# Mutating an antibody Fv against the ATP synthase epsilon chain

The target is the ATP synthase epsilon chain from Clostridia: MGKLFHLSVLTPEHEFYSGEVDMLDMSASDGRLCVLADHAPTVVGLTEGEMSFRDSRGVLRWAAASDGFMTVTQDETVVMLQSAEWPEDIDRVRAERSERAAREALLQQQDRQSYLMNQAMLLRAMTRLRVSQHHRVNQ

The starting antibody Fv is: VH: EVQLVQSGAEVKKPGESLKISCKGSGYTFTDYTLHWVRQAPGQRLEWMGSIRTGSGKPAYNQKFKDRFVFSLDTSVSTAYLQISSLKAEDTAVYYCARLTKLSLHYWGQGTTVTVSS VL: DIQMTQSPSSVSASVGDRVTITCSASQGILFAYNWYQQKPGKAPKLLIYHASSLQSGVPSRFSGSGSGTDFTLTISSLQPEDFATYYCQYNRVSDGTFGGGTKLEIK

Backbone model:
């Protein structure tokens, strides 16, 4: 078990997670980012993707995380997201429909703004589907 | 519901010691950092420091690094503030509060400490 | 260590007035600004968190704004029950610095 730091994951509605962890893995604009204790202070922009962390008991946790940002300090990391979902809370049927709709829209001729919106919707749906698999496999 | 219940008022003489308790209930105690805040009579709120309840690691305001010790007993969901070598200037109300959403949403009722000869 | 400078130290105002209290941080910080109300003999009560988010159960006449180093608490129409002392605060796991407080007196 590595050195612990405090993780707070916030959404506009509530505090999604609070606790001691030894690692956090997030999606950032230039790829995956792993945060450990004693990290130098920084602010990081986050992209839609899978979030994972290991709690003080060694249990890996996963969630679907939207865009957001995080602030990292030596013994605390705060993650601010527009939304976050646990694997068990994801509506898989709805996510599959969203994925299909986004893929179909991307096959059609579109202006640049519509294309970028449908790409974002696809990425979100795929992230939710991947995260939902952690509930089924580990439960 | 989340509650923080502190031990009762104390009257002490200079040079003595005391230990204030703060018992948390209605939540997982080790998930949230507890903060200690002091208010002397007629004075402003002073942040004394905090303790991470999952690791037991304290952080002290520089002003309170001497004579003040934060500790925990997680088996009974209780945090402690110990003050040694009491001085008259330690007369104050002492609060514990739980950090939630980067704010002190939940406060104990306060423990009044009077130090007089 | 972040220092919080709160002004004014006291305000005297009438019911129905608009009151503004300001707080300046010694360094620019993100989102961890809070405002508290404290009435005599009671523990402080959270009003605003994350600079502008209204705590549940707090009347809508209270609002917060600001970013970087400068933050304000506004009471849009002062009520008699708003007689209290108000504190700004920066709060993280290992820091919880309060401003010096503003005592609001109702004329």
């Amino acid at each position: 078990m590595g050195k612990l730091f405090h993780l707070s994951v916030l959404t506009p509605e509530h505090e999604f997670y609070s606790g001691e962890v030894d690692m956090l893995d997030m999606s950032a604009s230039d790829g995956r980012l792993c945060v450990l204790a004693d990290h130098a202070p920084t602010v990081v922009g986050l992209t839609e993707g899978e979030m994972s962390f290991r709690d003080s008991r060694g249990v890996l946790r996963w969630a679907a995380a939207s865009d957001g940002f995080m602030t990292v300090t030596q013994d605390e990391t705060v993650v601010m997201l527009q939304s976050a979902e646990w694997p068990e809370d994801i509506d898989r049927v709805r996510a599959e429909r969203s994925e299909r709709a986004a893929r179909e829209a991307l096959l059609q001729q579109q202006d640049r703004q519509s294309y970028l919106m449908n790409q974002a919707m696809l990425l979100r749906a795929m992230t939710r589907l991947r995260v939902s698999q952690h509930h089924r496999v580990n439960q | 519901e989340v509650q923080l219940v502190q031990s009762g008022a104390e009257v002490k003489k200079p040079g003595e010691s005391l230990k204030i308790s703060c018992k948390g209930s209605g939540y997982t105690f080790t998930d949230y950092t507890l903060h200690w805040v002091r208010q002397a009579p007629g004075q402003r709120l002073e942040w004394m420091g905090s303790i991470r309840t999952g690791s037991g690691k304290p952080a002290y305001n520089q002003k309170f690094k001497d004579r003040f010790v934060f500790s925990l007993d997680t088996s009974v969901s209780t945090a402690y503030l110990q003050i040694s070598s009491l001085k008259a200037e330690d007369t104050a109300v002492y609060y514990c509060a739980r950090l939630t959403k980067l704010s002190l949403h939940y406060w104990g009722q306060g423990t009044t400490v009077t130090v007089s000869s | 260590d972040i220092q919080m400078t709160q002004s004014p130290s006291s305000v005297s105002a009438s019911v129905g007035d608009r009151v503004t209290i300001t707080c300046s941080a010694s360094q620019g910080i993100l989102f961890a600004y809070n405002w508290y109300q404290q009435k005599p003999g009671k523990a402080p009560k959270l009003l605003i968190y994350h600079a502008s988010s209204l705590q549940s159960g707090v009347p809508s006449r209270f609002s917060g704004s600001g970013s970087g180093t400068d933050f304000t608490l506004t009471i849009s129409s002062l009520q008699p029950e708003d007689f209290a002392t108000y504190y700004c605060q920066y709060n993280r796991v290992s820091d919880g610095t309060f401003g010096g407080g503003t005592k609001l007196e109702i004329k």

The site lies mostly on target strands, where hydrophobic L10, F69, V78 and M80 are accompanied by acidic E15, E20 and E76, with D75 in a loop. Binder residues are marked heavy or light, and all others belong to the target. Numbering is sequential along each chain and follows no antibody scheme. All structures and changes in binding come from computation, not experiment.

## Heavy Y to H at position 32, light L to I at position 30

This pair is expected to reduce affinity greatly relative to the start. Beforehand, heavy Y32 in CDR-H1 rests against S18, and light L30 in CDR-L1 grazes V43 and T71. The variant has no reliable pose to explain the loss.

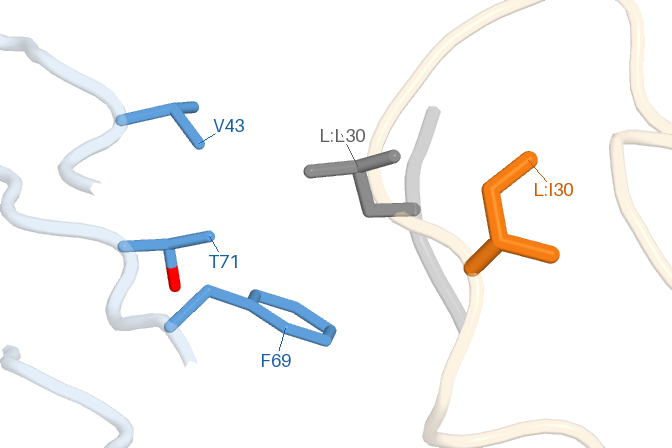
Light L to I at position 30 near V43, F69 and T71, with the old side chain gray, the new orange and target residues blue. In every panel, a dashed line is a polar contact in that particular model; the text goes by what most predictions agree on, which may be fewer bonds.

## Heavy K to N at position 101, light V to R at position 93

Predicted affinity falls steeply. Heavy K101 in CDR-H3 and light V93 in CDR-L3 originally make backbone hydrogen bonds to E15 and E76, respectively. The valine also fits against H6 and E76, where arginine may be too bulky, although the variant cannot be placed with confidence.

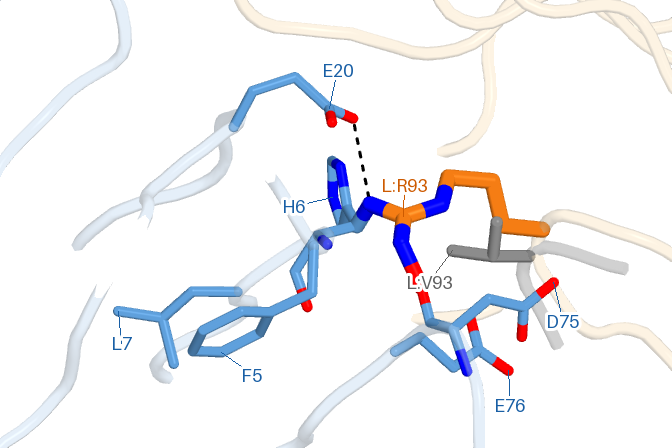
Light V to R at position 93, with target H6, D75 and E76.

## Heavy S to A at position 55, light R to V at position 92

A large reduction in affinity is expected. Heavy S55 in CDR-H2 only brushes L4 and E20, whereas light R92 in CDR-L3 forms a salt bridge with E76. The new pose is uncertain, but losing that charge pair is a plausible cause.

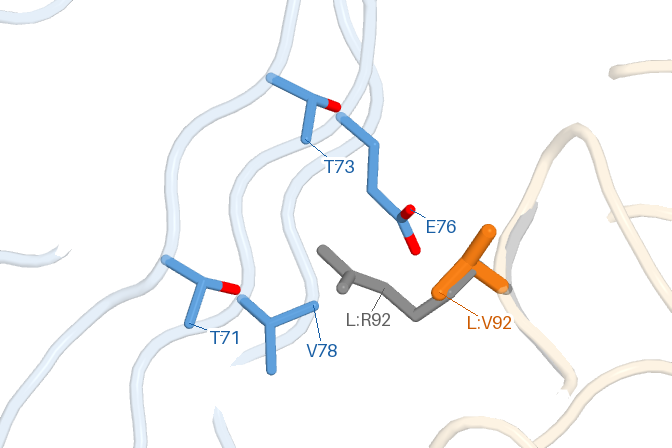
Light R to V at position 92, overlaid on the earlier pose near T71, E76 and V78.

## Heavy T to S at position 100, heavy K to Y at position 101

These CDR-H3 mutations are expected to enhance affinity, and both enter the running best. Heavy S100 skims E15, as threonine does. Heavy Y101 keeps the backbone bond to E15, while adding packing against L10, H14 and E15 and hydrogen bonds to the backbone of T11 and P12. A broad ring with a polar tip suits this mix of partners, so tyrosine probably contributes, though it is not tested alone.

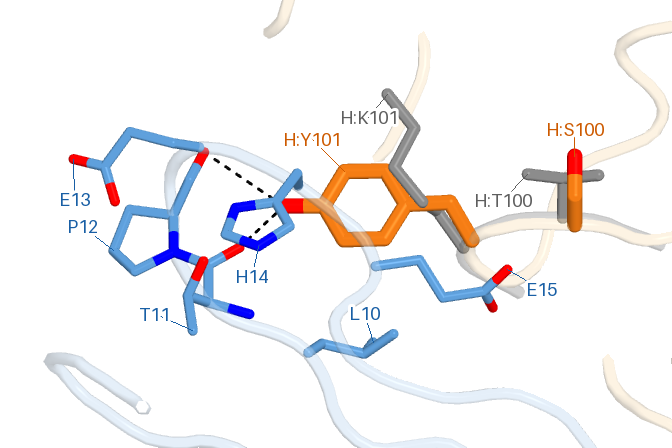
Heavy T to S at position 100 and K to Y at position 101, beside target residues L10 through E15.

## Heavy R to L at position 52, heavy S to K at position 55

The variant is expected to bind far more weakly than the running best. Heavy R52 in CDR-H2 forms salt bridges with E20 and D75, bonds to the L4 backbone and lies against F5 and E20. Leucine cannot supply those polar interactions, and a lysine at the peripheral heavy position 55 apparently does not compensate. No dependable pose emerges.

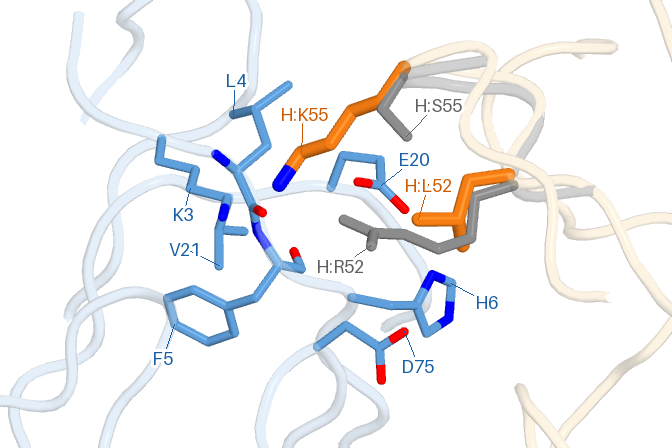
Heavy R to L at position 52 and S to K at position 55, overlaid on the earlier pose near L4, E20 and D75.

## Light L to V at position 30, light S to V at position 94

Together these mutations sharply reduce predicted affinity. Light L30 has only glancing contact with T71, as light S94 has with D75. Such marginal contacts do not explain the loss, and the variant's placement is unresolved.

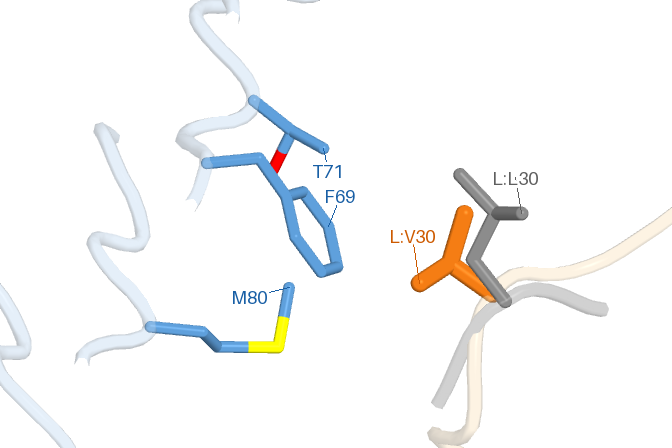
Light L to V at position 30, with target F69, T71 and M80.

## Heavy H to R at position 105, light D to N at position 95

Enhanced affinity is expected, and both mutations are carried forward. Neither position, in CDR-H3 and CDR-L3 respectively, holds a steady target contact before or after, but heavy S100 gains a hydrogen bond to E15. Both mutations make the binder more positive, which may suit the acidic site, or they may adjust the loops.

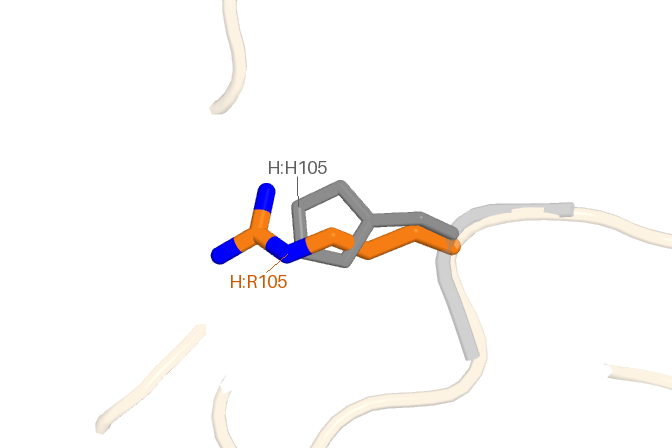
Heavy H to R at position 105, with no target residue close enough to draw.

## Heavy Y to I at position 101, light V to S at position 93

This combination is expected to reduce affinity substantially. Isoleucine lacks the hydroxyl that heavy Y101 offers to T11 and P12, while serine presents less nonpolar surface than light V93 to H6 and E76. Without a trustworthy pose, either loss remains a possible explanation.

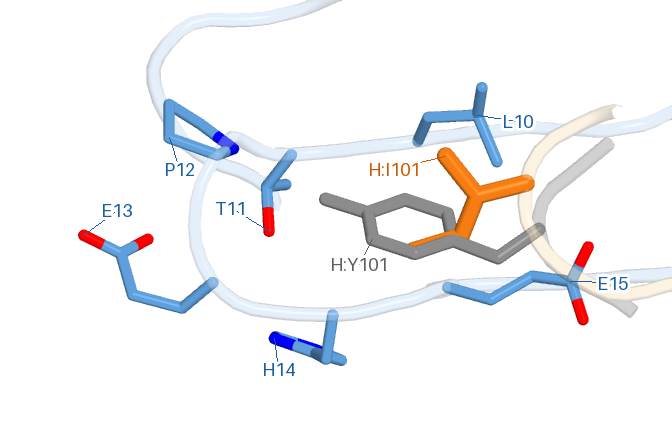
Heavy Y to I at position 101, with target L10, T11, P12 and H14.

## Heavy Y to H at position 32, light L to I at position 30, revisited

On the current running best, this pair is again expected to reduce affinity, though by a smaller margin. Heavy H32 only grazes E15 and S18, where tyrosine sits firmly against S18. Light I30 gives up faint contacts with F69 and T71, and the bond from heavy S100 to E15 disappears. Several small losses may add up.

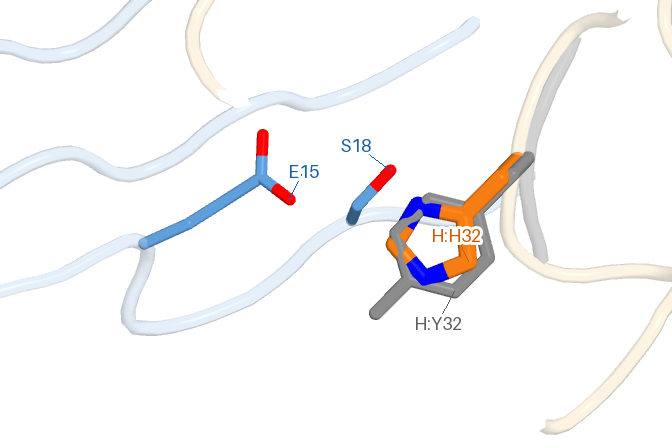
Heavy Y to H at position 32, with target E15 and S18.

## Heavy Y to K at position 101, light V to Y at position 93

Computed affinity drops far below that of the running best. Restoring lysine removes the ring that lies against L10, H14 and E15, and tyrosine may crowd the place of light V93 beside H6 and E76. The starting design adopts a pose with heavy K101, so lysine alone seems unlikely to explain why this variant has no convincing one.

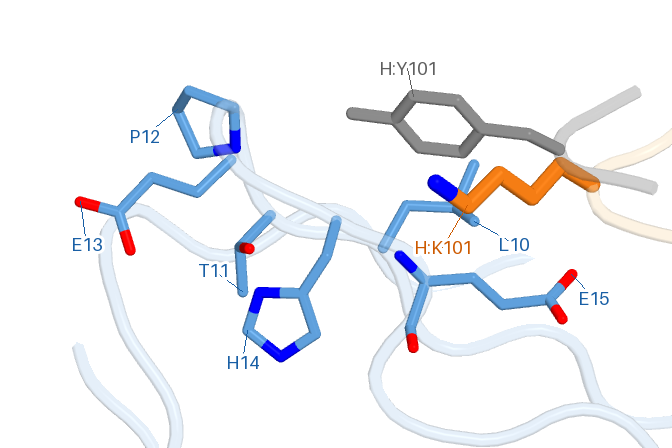
Heavy Y to K at position 101, with target L10, H14 and E15.

## Heavy L to M at position 34, light A to G at position 32

This variant is expected to enhance affinity and becomes the running best. Neither position, in CDR-H1 and CDR-L1 respectively, steadily contacts the target in either form. Elsewhere, light F31 gains packing with L10 and light H50 with M80, while heavy L102 leaves L10 and heavy Y101 loses its bond to P12. The pair may let the light chain settle more closely onto the hydrophobic patch.

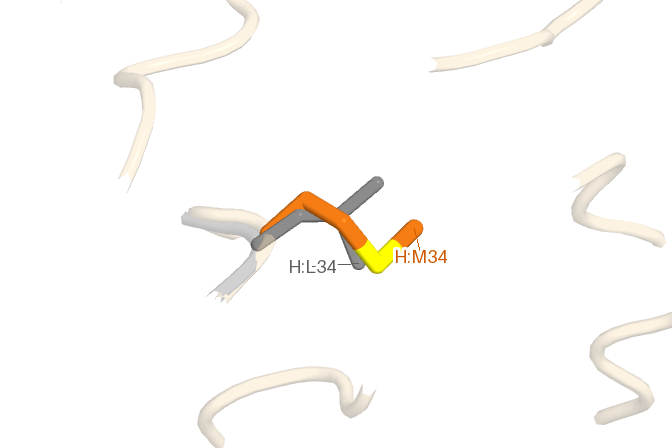
Heavy L to M at position 34, with no target residue near enough to show.

## Heavy D to Q at position 31, light F to T at position 31

A severe loss of affinity is predicted. Heavy D31 bonds to S18 through its backbone, which glutamine could in principle also do. Light F31 spans L10, F69, T71, V78 and M80, a surface that small, polar threonine could hardly cover. That is the likelier cause, although no reliable pose confirms it.

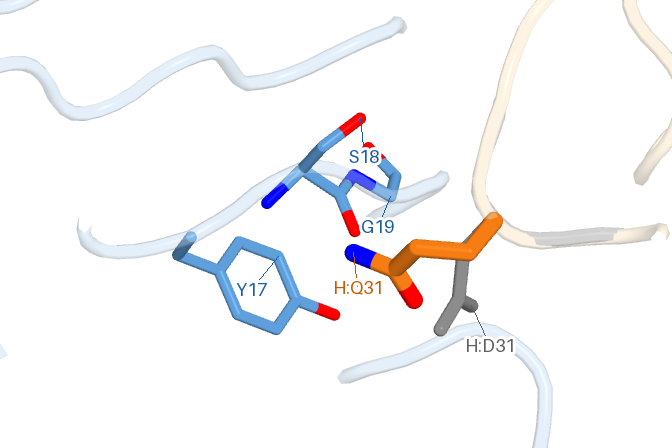
Heavy D to Q at position 31, overlaid on the earlier pose near Y17, S18 and G19.

## Heavy S to T at position 100, light R to Y at position 92

These mutations are expected to reduce affinity greatly. Heavy position 100 just brushes E15 with either residue. Light Y92 still lies against E76 but lacks arginine's salt bridge to it and hydrogen bond to T71, suggesting that packing alone is insufficient here. Light F31 also loses L10 and T71, while heavy L102 regains L10.

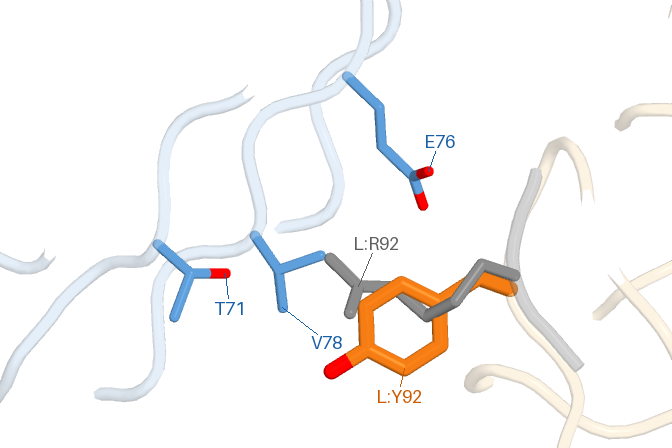
Light R to Y at position 92, with target T71, E76 and V78.

## Heavy R to I at position 52, heavy Y to H at position 101

Much weaker binding is expected. Isoleucine removes the charge that heavy R52 pairs with E20 and D75, and histidine may not reach the T11 backbone as heavy Y101 does. The pose is uncertain, and the two effects cannot be separated.

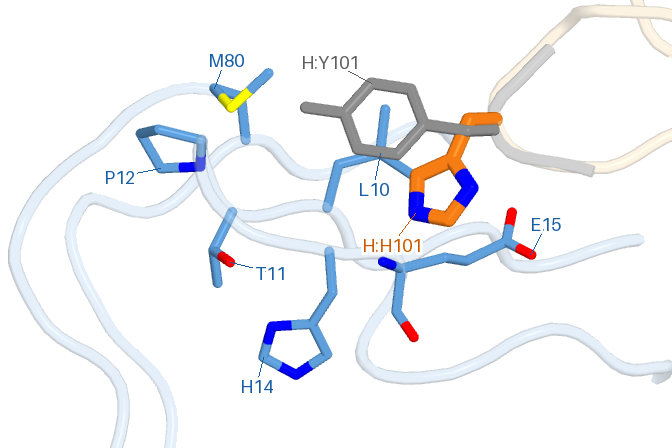
Heavy Y to H at position 101, overlaid on the earlier pose near L10, T11, H14 and E15.

## Heavy D to G at position 31, heavy Y to L at position 101

The expected reduction in affinity is large, yet most contacts survive. Heavy G31 keeps the backbone bond to S18, and heavy L101 keeps both the bond to E15 and the packing against L10, H14 and E15. The bond to T11 is lost, as is the contact of light F31 with L10. These losses may matter, as may glycine's added flexibility.

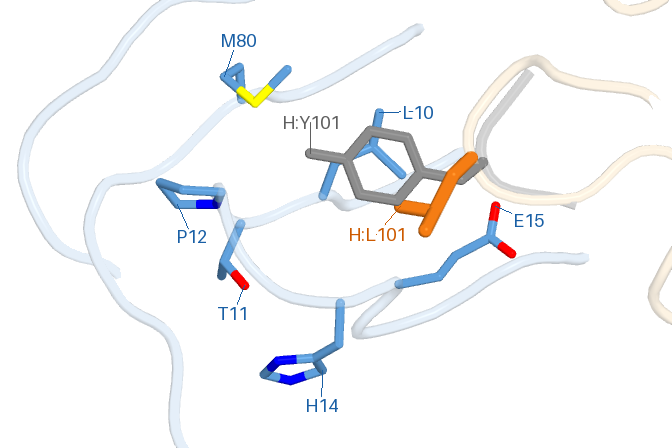
Heavy Y to L at position 101, with target L10, T11, H14 and E15.

## The resulting design and the target's preferences

The overall best design is: VH: EVQLVQSGAEVKKPGESLKISCKGSGYTFTDYTMHWVRQAPGQRLEWMGSIRTGSGKPAYNQKFKDRFVFSLDTSVSTAYLQISSLKAEDTAVYYCARLSYLSLRYWGQGTTVTVSS VL: DIQMTQSPSSVSASVGDRVTITCSASQGILFGYNWYQQKPGKAPKLLIYHASSLQSGVPSRFSGSGSGTDFTLTISSLQPEDFATYYCQYNRVSNGTFGGGTKLEIK

Its heavy chain carries L to M at position 34, T to S at position 100, K to Y at position 101 and H to R at position 105. Its light chain carries A to G at position 32 and D to N at position 95. Its predicted affinity is far above the start's, and its interface is confidently modelled, although heavy K57 sits near the like-charged K3.

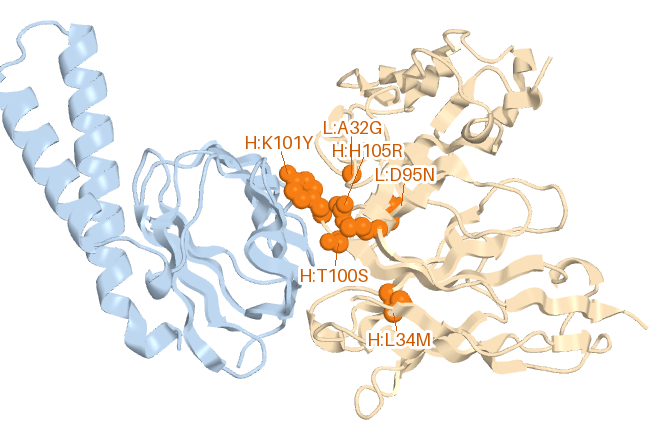
The final complex, with the target pale blue, the binder pale orange and side chains that differ from the start as orange spheres.

The predictions favor aromatic residues on the hydrophobic surface: light F31 across L10, F69, V78 and M80, and heavy Y101 against L10 and H14, with a hydroxyl for the T11 backbone. They favor arginines facing the acidic residues, with heavy R52 at E20 and D75 and light R92 at E76. Compact light V93 supports these contacts, along with heavy Y32, heavy L102 and light H50, and mutations outside direct contact can also help.

Because every mutation comes paired, these individual roles are inferences. With that caveat, the predictions argue against removing either arginine's charge, replacing the aromatic residues with smaller ones, putting bulky or polar residues at light position 93, or exchanging light L30 for a beta-branched side chain.